# Antibody Fv replacements against a restriction endonuclease

The target was a restriction endonuclease from Pseudomonadota.

Target sequence: MPKKNTNARYRTEAFERQNGRCIYCDAQMWLGGALAQRAFGEAHGIRPRAARAFKATAEHLVPRQNGGRTDRDNIAAACRLCNMRRHRRKWQLTPEQFRAHVQRRLAAGRWR

Starting Fv, with each chain numbered sequentially: VH: QVQLQESGPGLVAPSQSLSITCTVSGFSLSVLNVNWVRQPPGKGLEWLGMIGYKGSTNYNSALKSRLSISKDNSKSQVFLKMNSLHTDDTARYYCARKYIGNLVYWGQGTTVTVSS VL: DIVLTQSPASLSASVGETVTITCRASGNIKSYLAWYQQKQGKSPQLLVYYNKILLDGVPSRFSGSGSGTQYSLKINSLQPDDFGSYYCQHNDPNYITFGGGTKLEIK

All structures and binding changes were computational predictions, not laboratory measurements.

## The heavy-chain loops and the light-chain helix contacts

With heavy-chain I100Y and light-chain S31V, K52L and Y95P, the mutant likely ranked above the starting design as a binder. Heavy-chain Tyr100 kept the backbone hydrogen bond to target Glu16 and added packing against target Thr12 and Leu31. Light-chain Val31 settled against target Ala43, Leu52 traded a salt bridge with target Glu42 for packing on Ala39, and Pro95 made no steady contact. Nonpolar side chains plausibly suited this alanine-rich helix, and the mutant became the parent.

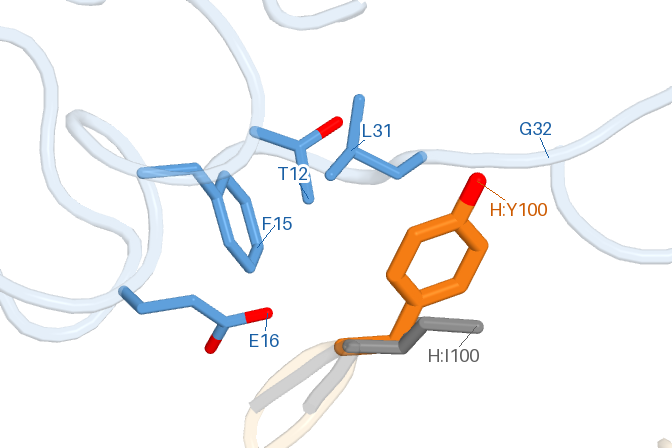
Heavy-chain I100Y near target Thr12, Glu16 and Leu31, with the old side chain gray, the new one orange and the target blue. Here and below, any dashes link polar atoms that lie close in one sampled model; the text counts only contacts that most of the models share.

Computed for heavy-chain N33Y with light-chain V31N: far weaker binding than the parent's. The complex could not be modelled reliably. Heavy-chain Asn33 had rested against target Arg17 and light-chain Val31 against target Ala43, so added bulk at the first site or polarity at the second may have been responsible.

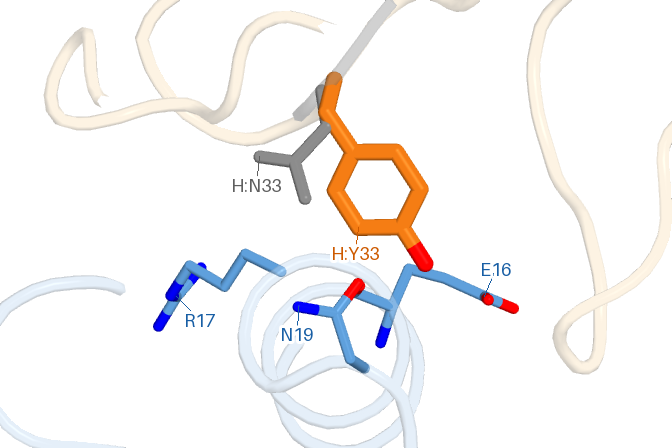
Heavy-chain N33Y, overlaid on the parent's pose, beside target Glu16, Arg17 and Asn19.

In simulations, the mutant with heavy-chain L32F and light-chain D92S was predicted to bind far less favorably than the parent. Its placement was uncertain. A rigid ring may have fitted poorly where heavy-chain Leu32 lay against target Glu13 and Glu16, but the mutant also lost a light-chain carboxylate near target Arg21.

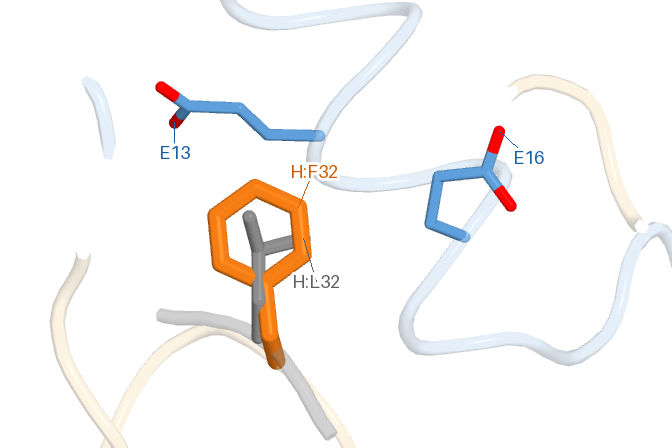
Heavy-chain L32F beside target Glu13 and Glu16.

Carrying heavy-chain K54R and Y100I and light-chain V31Y and Y32F, the complex appeared about as stable as the parent's, and the parent was retained. Heavy-chain Ile100 kept only the backbone bond to target Glu16, while Arg54 made no steady contact. Light-chain Tyr31 reached target Trp30 and Phe40, but Phe32 merely grazed target Gln28, where tyrosine had packed. Gains and losses may have cancelled.

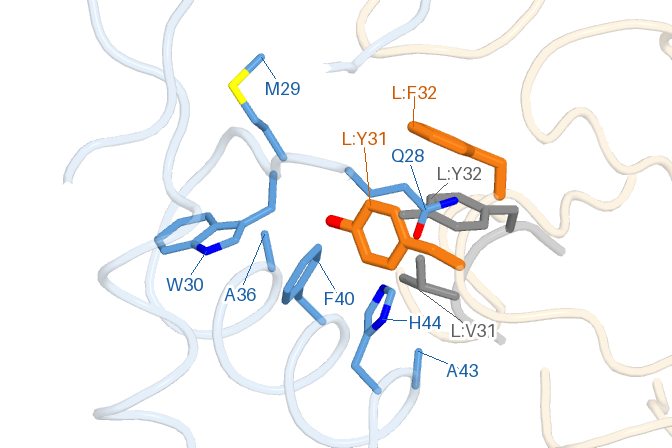
Light-chain V31Y and Y32F near target Gln28, Trp30, Phe40 and Ala43.

With heavy-chain L32E and light-chain K30E, the mutant likely ranked far below the parent. No dependable pose emerged. The new heavy-chain carboxylate would have faced target Glu13 and Glu16, making repulsion a reasonable explanation, although the light-chain replacement also reversed a charge beside target Ala43.

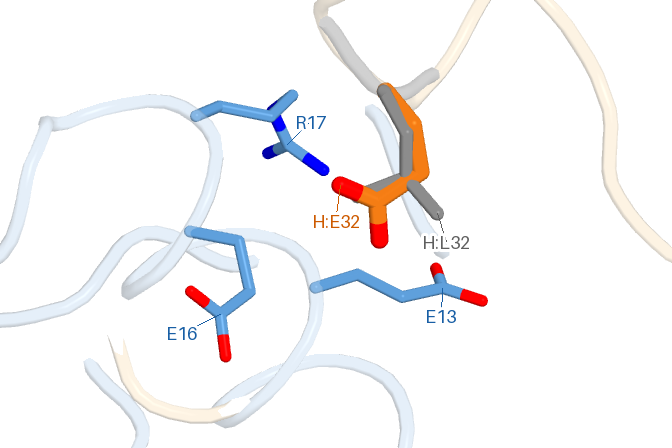
Heavy-chain L32E near target Glu13, Glu16 and Arg17.

For heavy-chain Y100D with G101A, the computed result was far weaker binding. The model found no convincing arrangement. Both positions had hydrogen-bonded to target Glu16 through their backbones. Aspartate may have repelled that glutamate, or alanine may have disfavored a loop shape open to glycine.

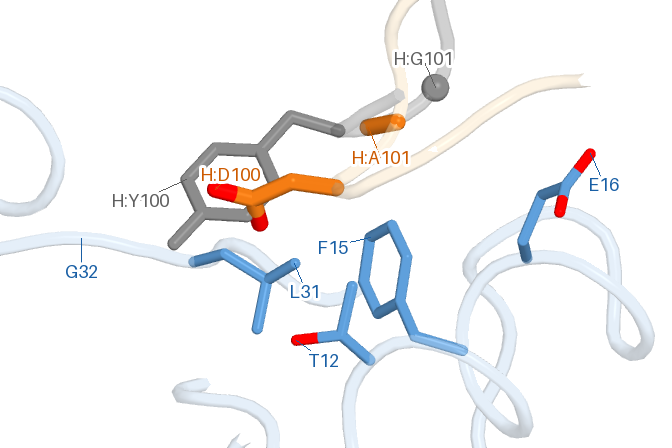
Heavy-chain Y100D and G101A near target Thr12, Glu16 and Leu31.

In simulations, the mutant with heavy-chain N33E and light-chain Y50R showed far less favorable predicted binding. Its pose was unresolved, even though glutamate might have paired with target Arg17. Light-chain Tyr50 had lightly contacted target Phe15, Met29, Trp30, Leu31 and Ala39, a nonpolar setting probably ill suited to arginine.

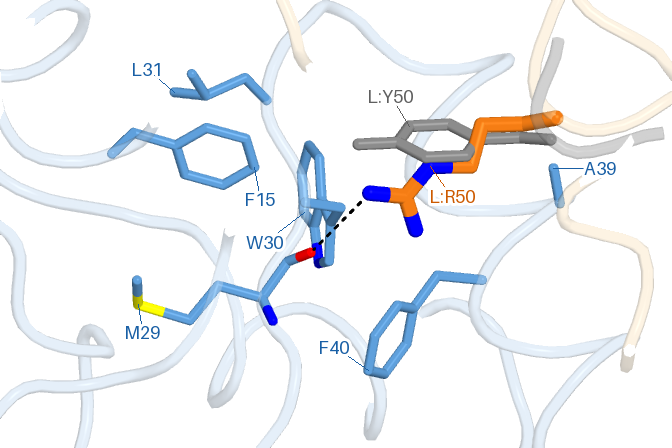
Light-chain Y50R among target Phe15, Met29, Trp30, Leu31 and Ala39.

## The target loops and the Glu13–Arg17 patch

Carrying light-chain K30G and N94F, the complex appeared more stable than the parent's, and this mutant became the parent. Gly30 largely gave up the packing on target Ala43, and Phe94 made no steady contact. Instead, hydrogen bonds appeared from light-chain Tyr32 and Tyr50 to the backbones of target Met29 and Leu31, respectively, and from light-chain Asp92 to target Gln28. The benefit may therefore have come from reseating neighboring residues.

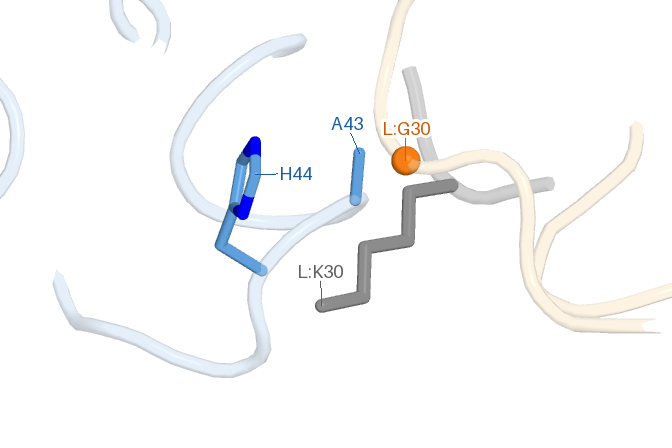
Light-chain K30G beside target Ala43 and His44.

With heavy-chain L32S and light-chain Y32L, the mutant likely ranked far below the parent. It could not be placed with confidence. Serine offered little surface to target Glu13 and Glu16, while leucine lacked both the ring that had packed on target Gln28 and the hydroxyl that had bonded to the Met29 backbone.

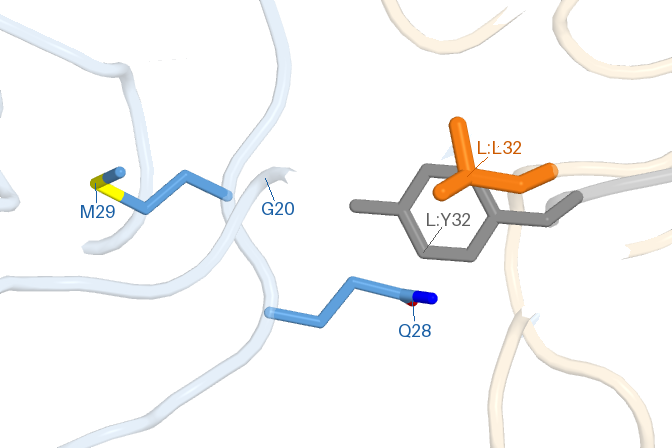
Light-chain Y32L near target Gly20, Gln28 and Met29.

Computed for heavy-chain Y53E with light-chain N28D: essentially unaltered binding, so the parent was kept. Heavy-chain Glu53 packed against target Arg17 as tyrosine had, without forming a salt bridge, and light-chain Asp28 made no steady contact. Heavy-chain Val31 gained a backbone bond to that arginine while Asn33 lost its contacts there, suggesting an even exchange.

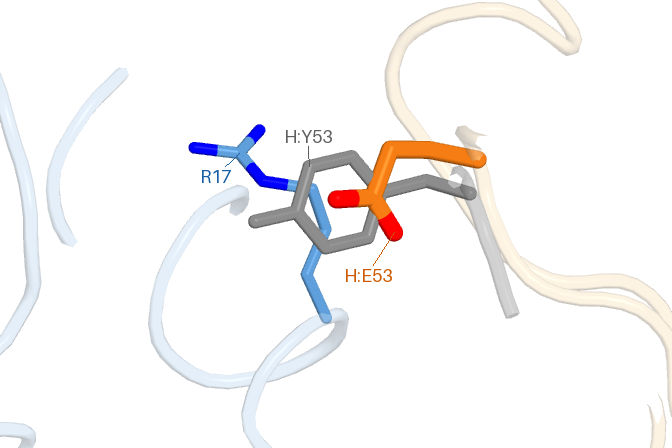
Heavy-chain Y53E beside target Arg17.

In simulations, the mutant with heavy-chain L32G and light-chain D92W was predicted to bind far less favorably than the parent. No reliable complex was obtained. Glycine removed the side chain lying against target Glu13 and Glu16. Bulky, uncharged tryptophan could not reproduce the salt bridge from light-chain Asp92 to target Arg21 and probably also disrupted its bond to Gln28.

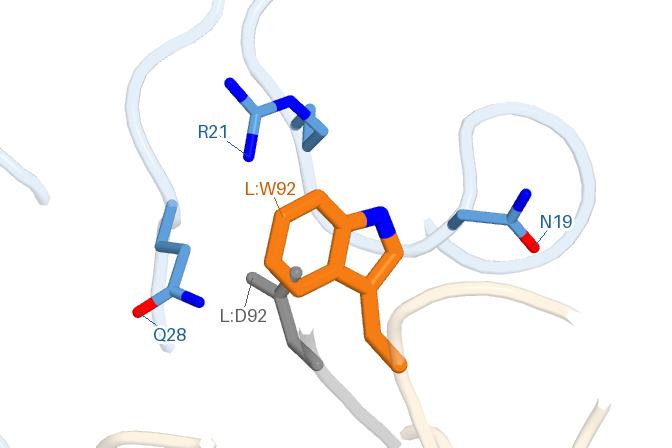
Light-chain D92W near target Asn19, Arg21 and Gln28.

Carrying heavy-chain L32Y and light-chain D92S, the complex appeared far less stable. Heavy-chain Tyr32 still packed against target Glu13 and Glu16. Light-chain Ser92, however, made only a hydrogen bond to target Arg21, losing the salt bridge and the bond to Gln28. This pointed to the aspartate's importance, though a cost from the tyrosine could not be excluded.

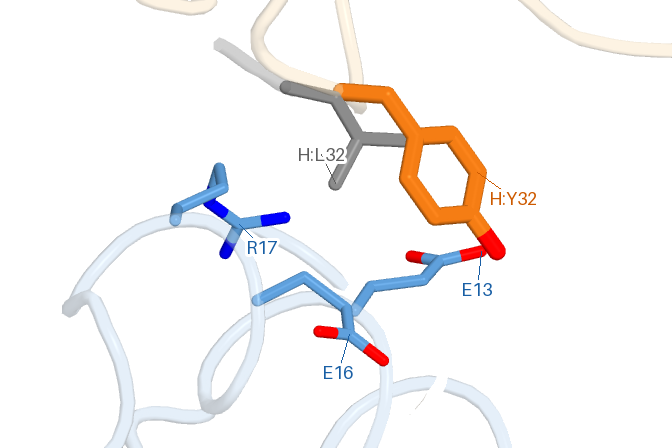
Heavy-chain L32Y near target Glu13, Glu16 and Arg17.

## The interface rim and the light-chain tyrosines

With heavy-chain Y99G and light-chain I53V, the mutant likely ranked above the parent and replaced it. Heavy-chain Tyr99 had only brushed target Thr12 and Glu16, and light-chain Val53 preserved the packing on target Leu35 and Ala36. Light-chain Tyr32 gained contact with target Gly20, while heavy-chain Tyr100 lost its packing on target Thr12 and Leu31, and heavy-chain Leu32 left target Glu16. These shifts did not clearly explain the gain.

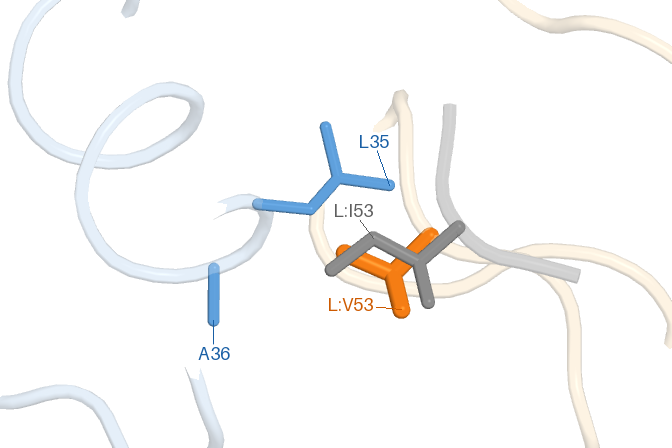
Light-chain I53V beside target Leu35 and Ala36.

For heavy-chain S30T with V104A, the computed result was tighter binding, and both replacements were carried forward. Neither position contacted the target steadily before or after, so the contacts offered no explanation.

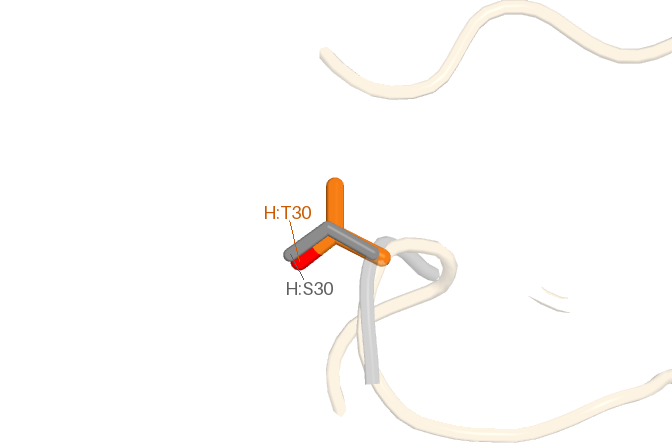
Heavy-chain S30T, with no target residue close enough to be drawn.

In simulations, the mutant with light-chain Y32R and L52R was predicted to bind less favorably than the parent. Arg32 hydrogen-bonded to the backbones of target Asn19 and Gly20 but lost the tyrosine's packing on target Phe15 and its bond to Met29. Arg52 exchanged packing on target Leu35 and Ala39 for a salt bridge with Glu42, close to the like-charged Arg38. The new polar contacts apparently did not repay these costs.

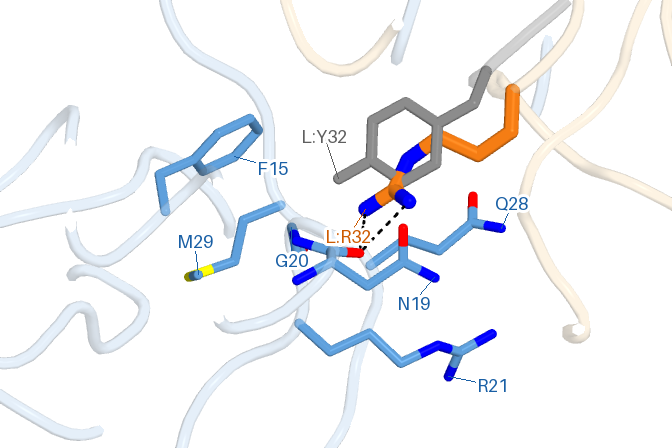
Light-chain Y32R among target Phe15, Asn19, Gly20, Gln28 and Met29.

Carrying heavy-chain L32V and G101N and light-chain Y32S and Y50F, the complex appeared far less stable. Its geometry was uncertain. The light-chain replacements removed the tyrosine hydroxyls that had bonded to the backbones of target Gly20, Met29 and Leu31. The heavy-chain replacements may also have disturbed packing on target Glu13 and the backbone bond to Glu16.

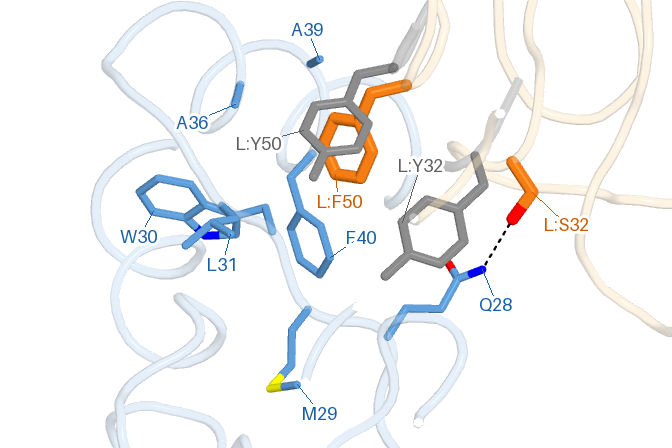
Light-chain Y50F and Y32S near target Gln28, Met29, Trp30 and Leu31.

With light-chain N51I and P93R, the mutant likely ranked above the parent, and both replacements were kept. Ile51 just reached target Ala43, and Arg93, like the proline, made no steady contact. Light-chain Val31 gained packing on target Ala39 and Asp92 a backbone bond to target Arg21, though packing on target Phe15 and Gln28 diminished. Removing proline may have freed the backbone beside Asp92.

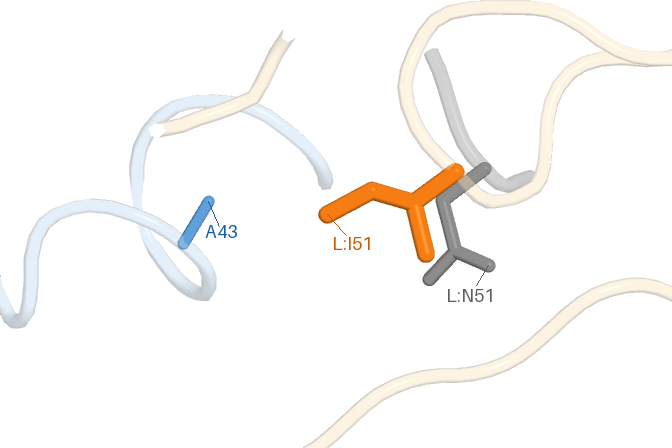
Light-chain N51I beside target Ala43.

## The overall interface

This last mutant was the best design, with a confidently modelled interface and predicted binding far stronger than at the start. It carried heavy-chain S30T, Y99G, I100Y and V104A and light-chain K30G, S31V, N51I, K52L, I53V, P93R, N94F and Y95P.

Final sequence: VH: QVQLQESGPGLVAPSQSLSITCTVSGFSLTVLNVNWVRQPPGKGLEWLGMIGYKGSTNYNSALKSRLSISKDNSKSQVFLKMNSLHTDDTARYYCARKGYGNLAYWGQGTTVTVSS VL: DIVLTQSPASLSASVGETVTITCRASGNIGVYLAWYQQKQGKSPQLLVYYILVLLDGVPSRFSGSGSGTQYSLKINSLQPDDFGSYYCQHNDRFPITFGGGTKLEIK

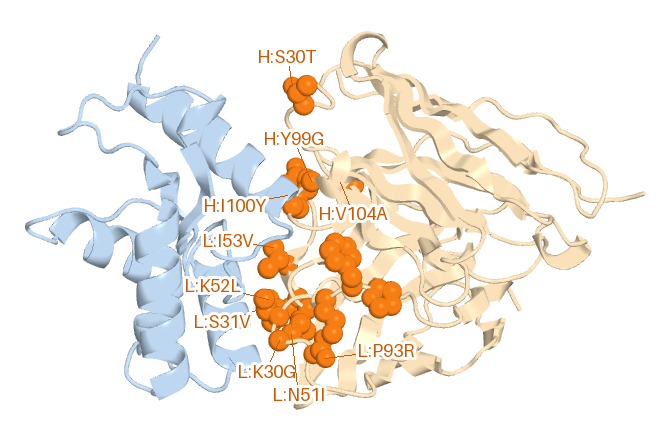
The final complex, with the target pale blue, the binder pale orange and side chains that differ from the start shown as orange spheres.

Because replacements were always combined, preferences at single positions remained inferences. On the heavy chain, the predictions favored Leu32 against target Glu13, with Val31, Asn33 and Tyr53 around target Arg17, although glutamate was tolerated at position 53. They also favored backbone bonds to target Glu16 from Gly101 and from position 100, where tyrosine and isoleucine both served.

On the light chain, they favored Tyr32 and Tyr50, whose rings packed while their hydroxyls bonded to the target's loop backbone, and acidic Asp92 facing target Arg21 and Gln28. Nonpolar side chains at positions 31, 52 and 53 suited the helical surface of target Leu35, Ala36, Ala39, Phe40 and Ala43.

The predictions argued against acidic side chains beside target Glu13 and Glu16, and against arginine at light-chain positions 32, 50 and 52. Every mutant that replaced heavy-chain Leu32, Asn33 or Gly101, or light-chain Tyr50 or Asp92, was predicted to bind far more weakly, whereas the gains came from sets of replacements that left these residues intact.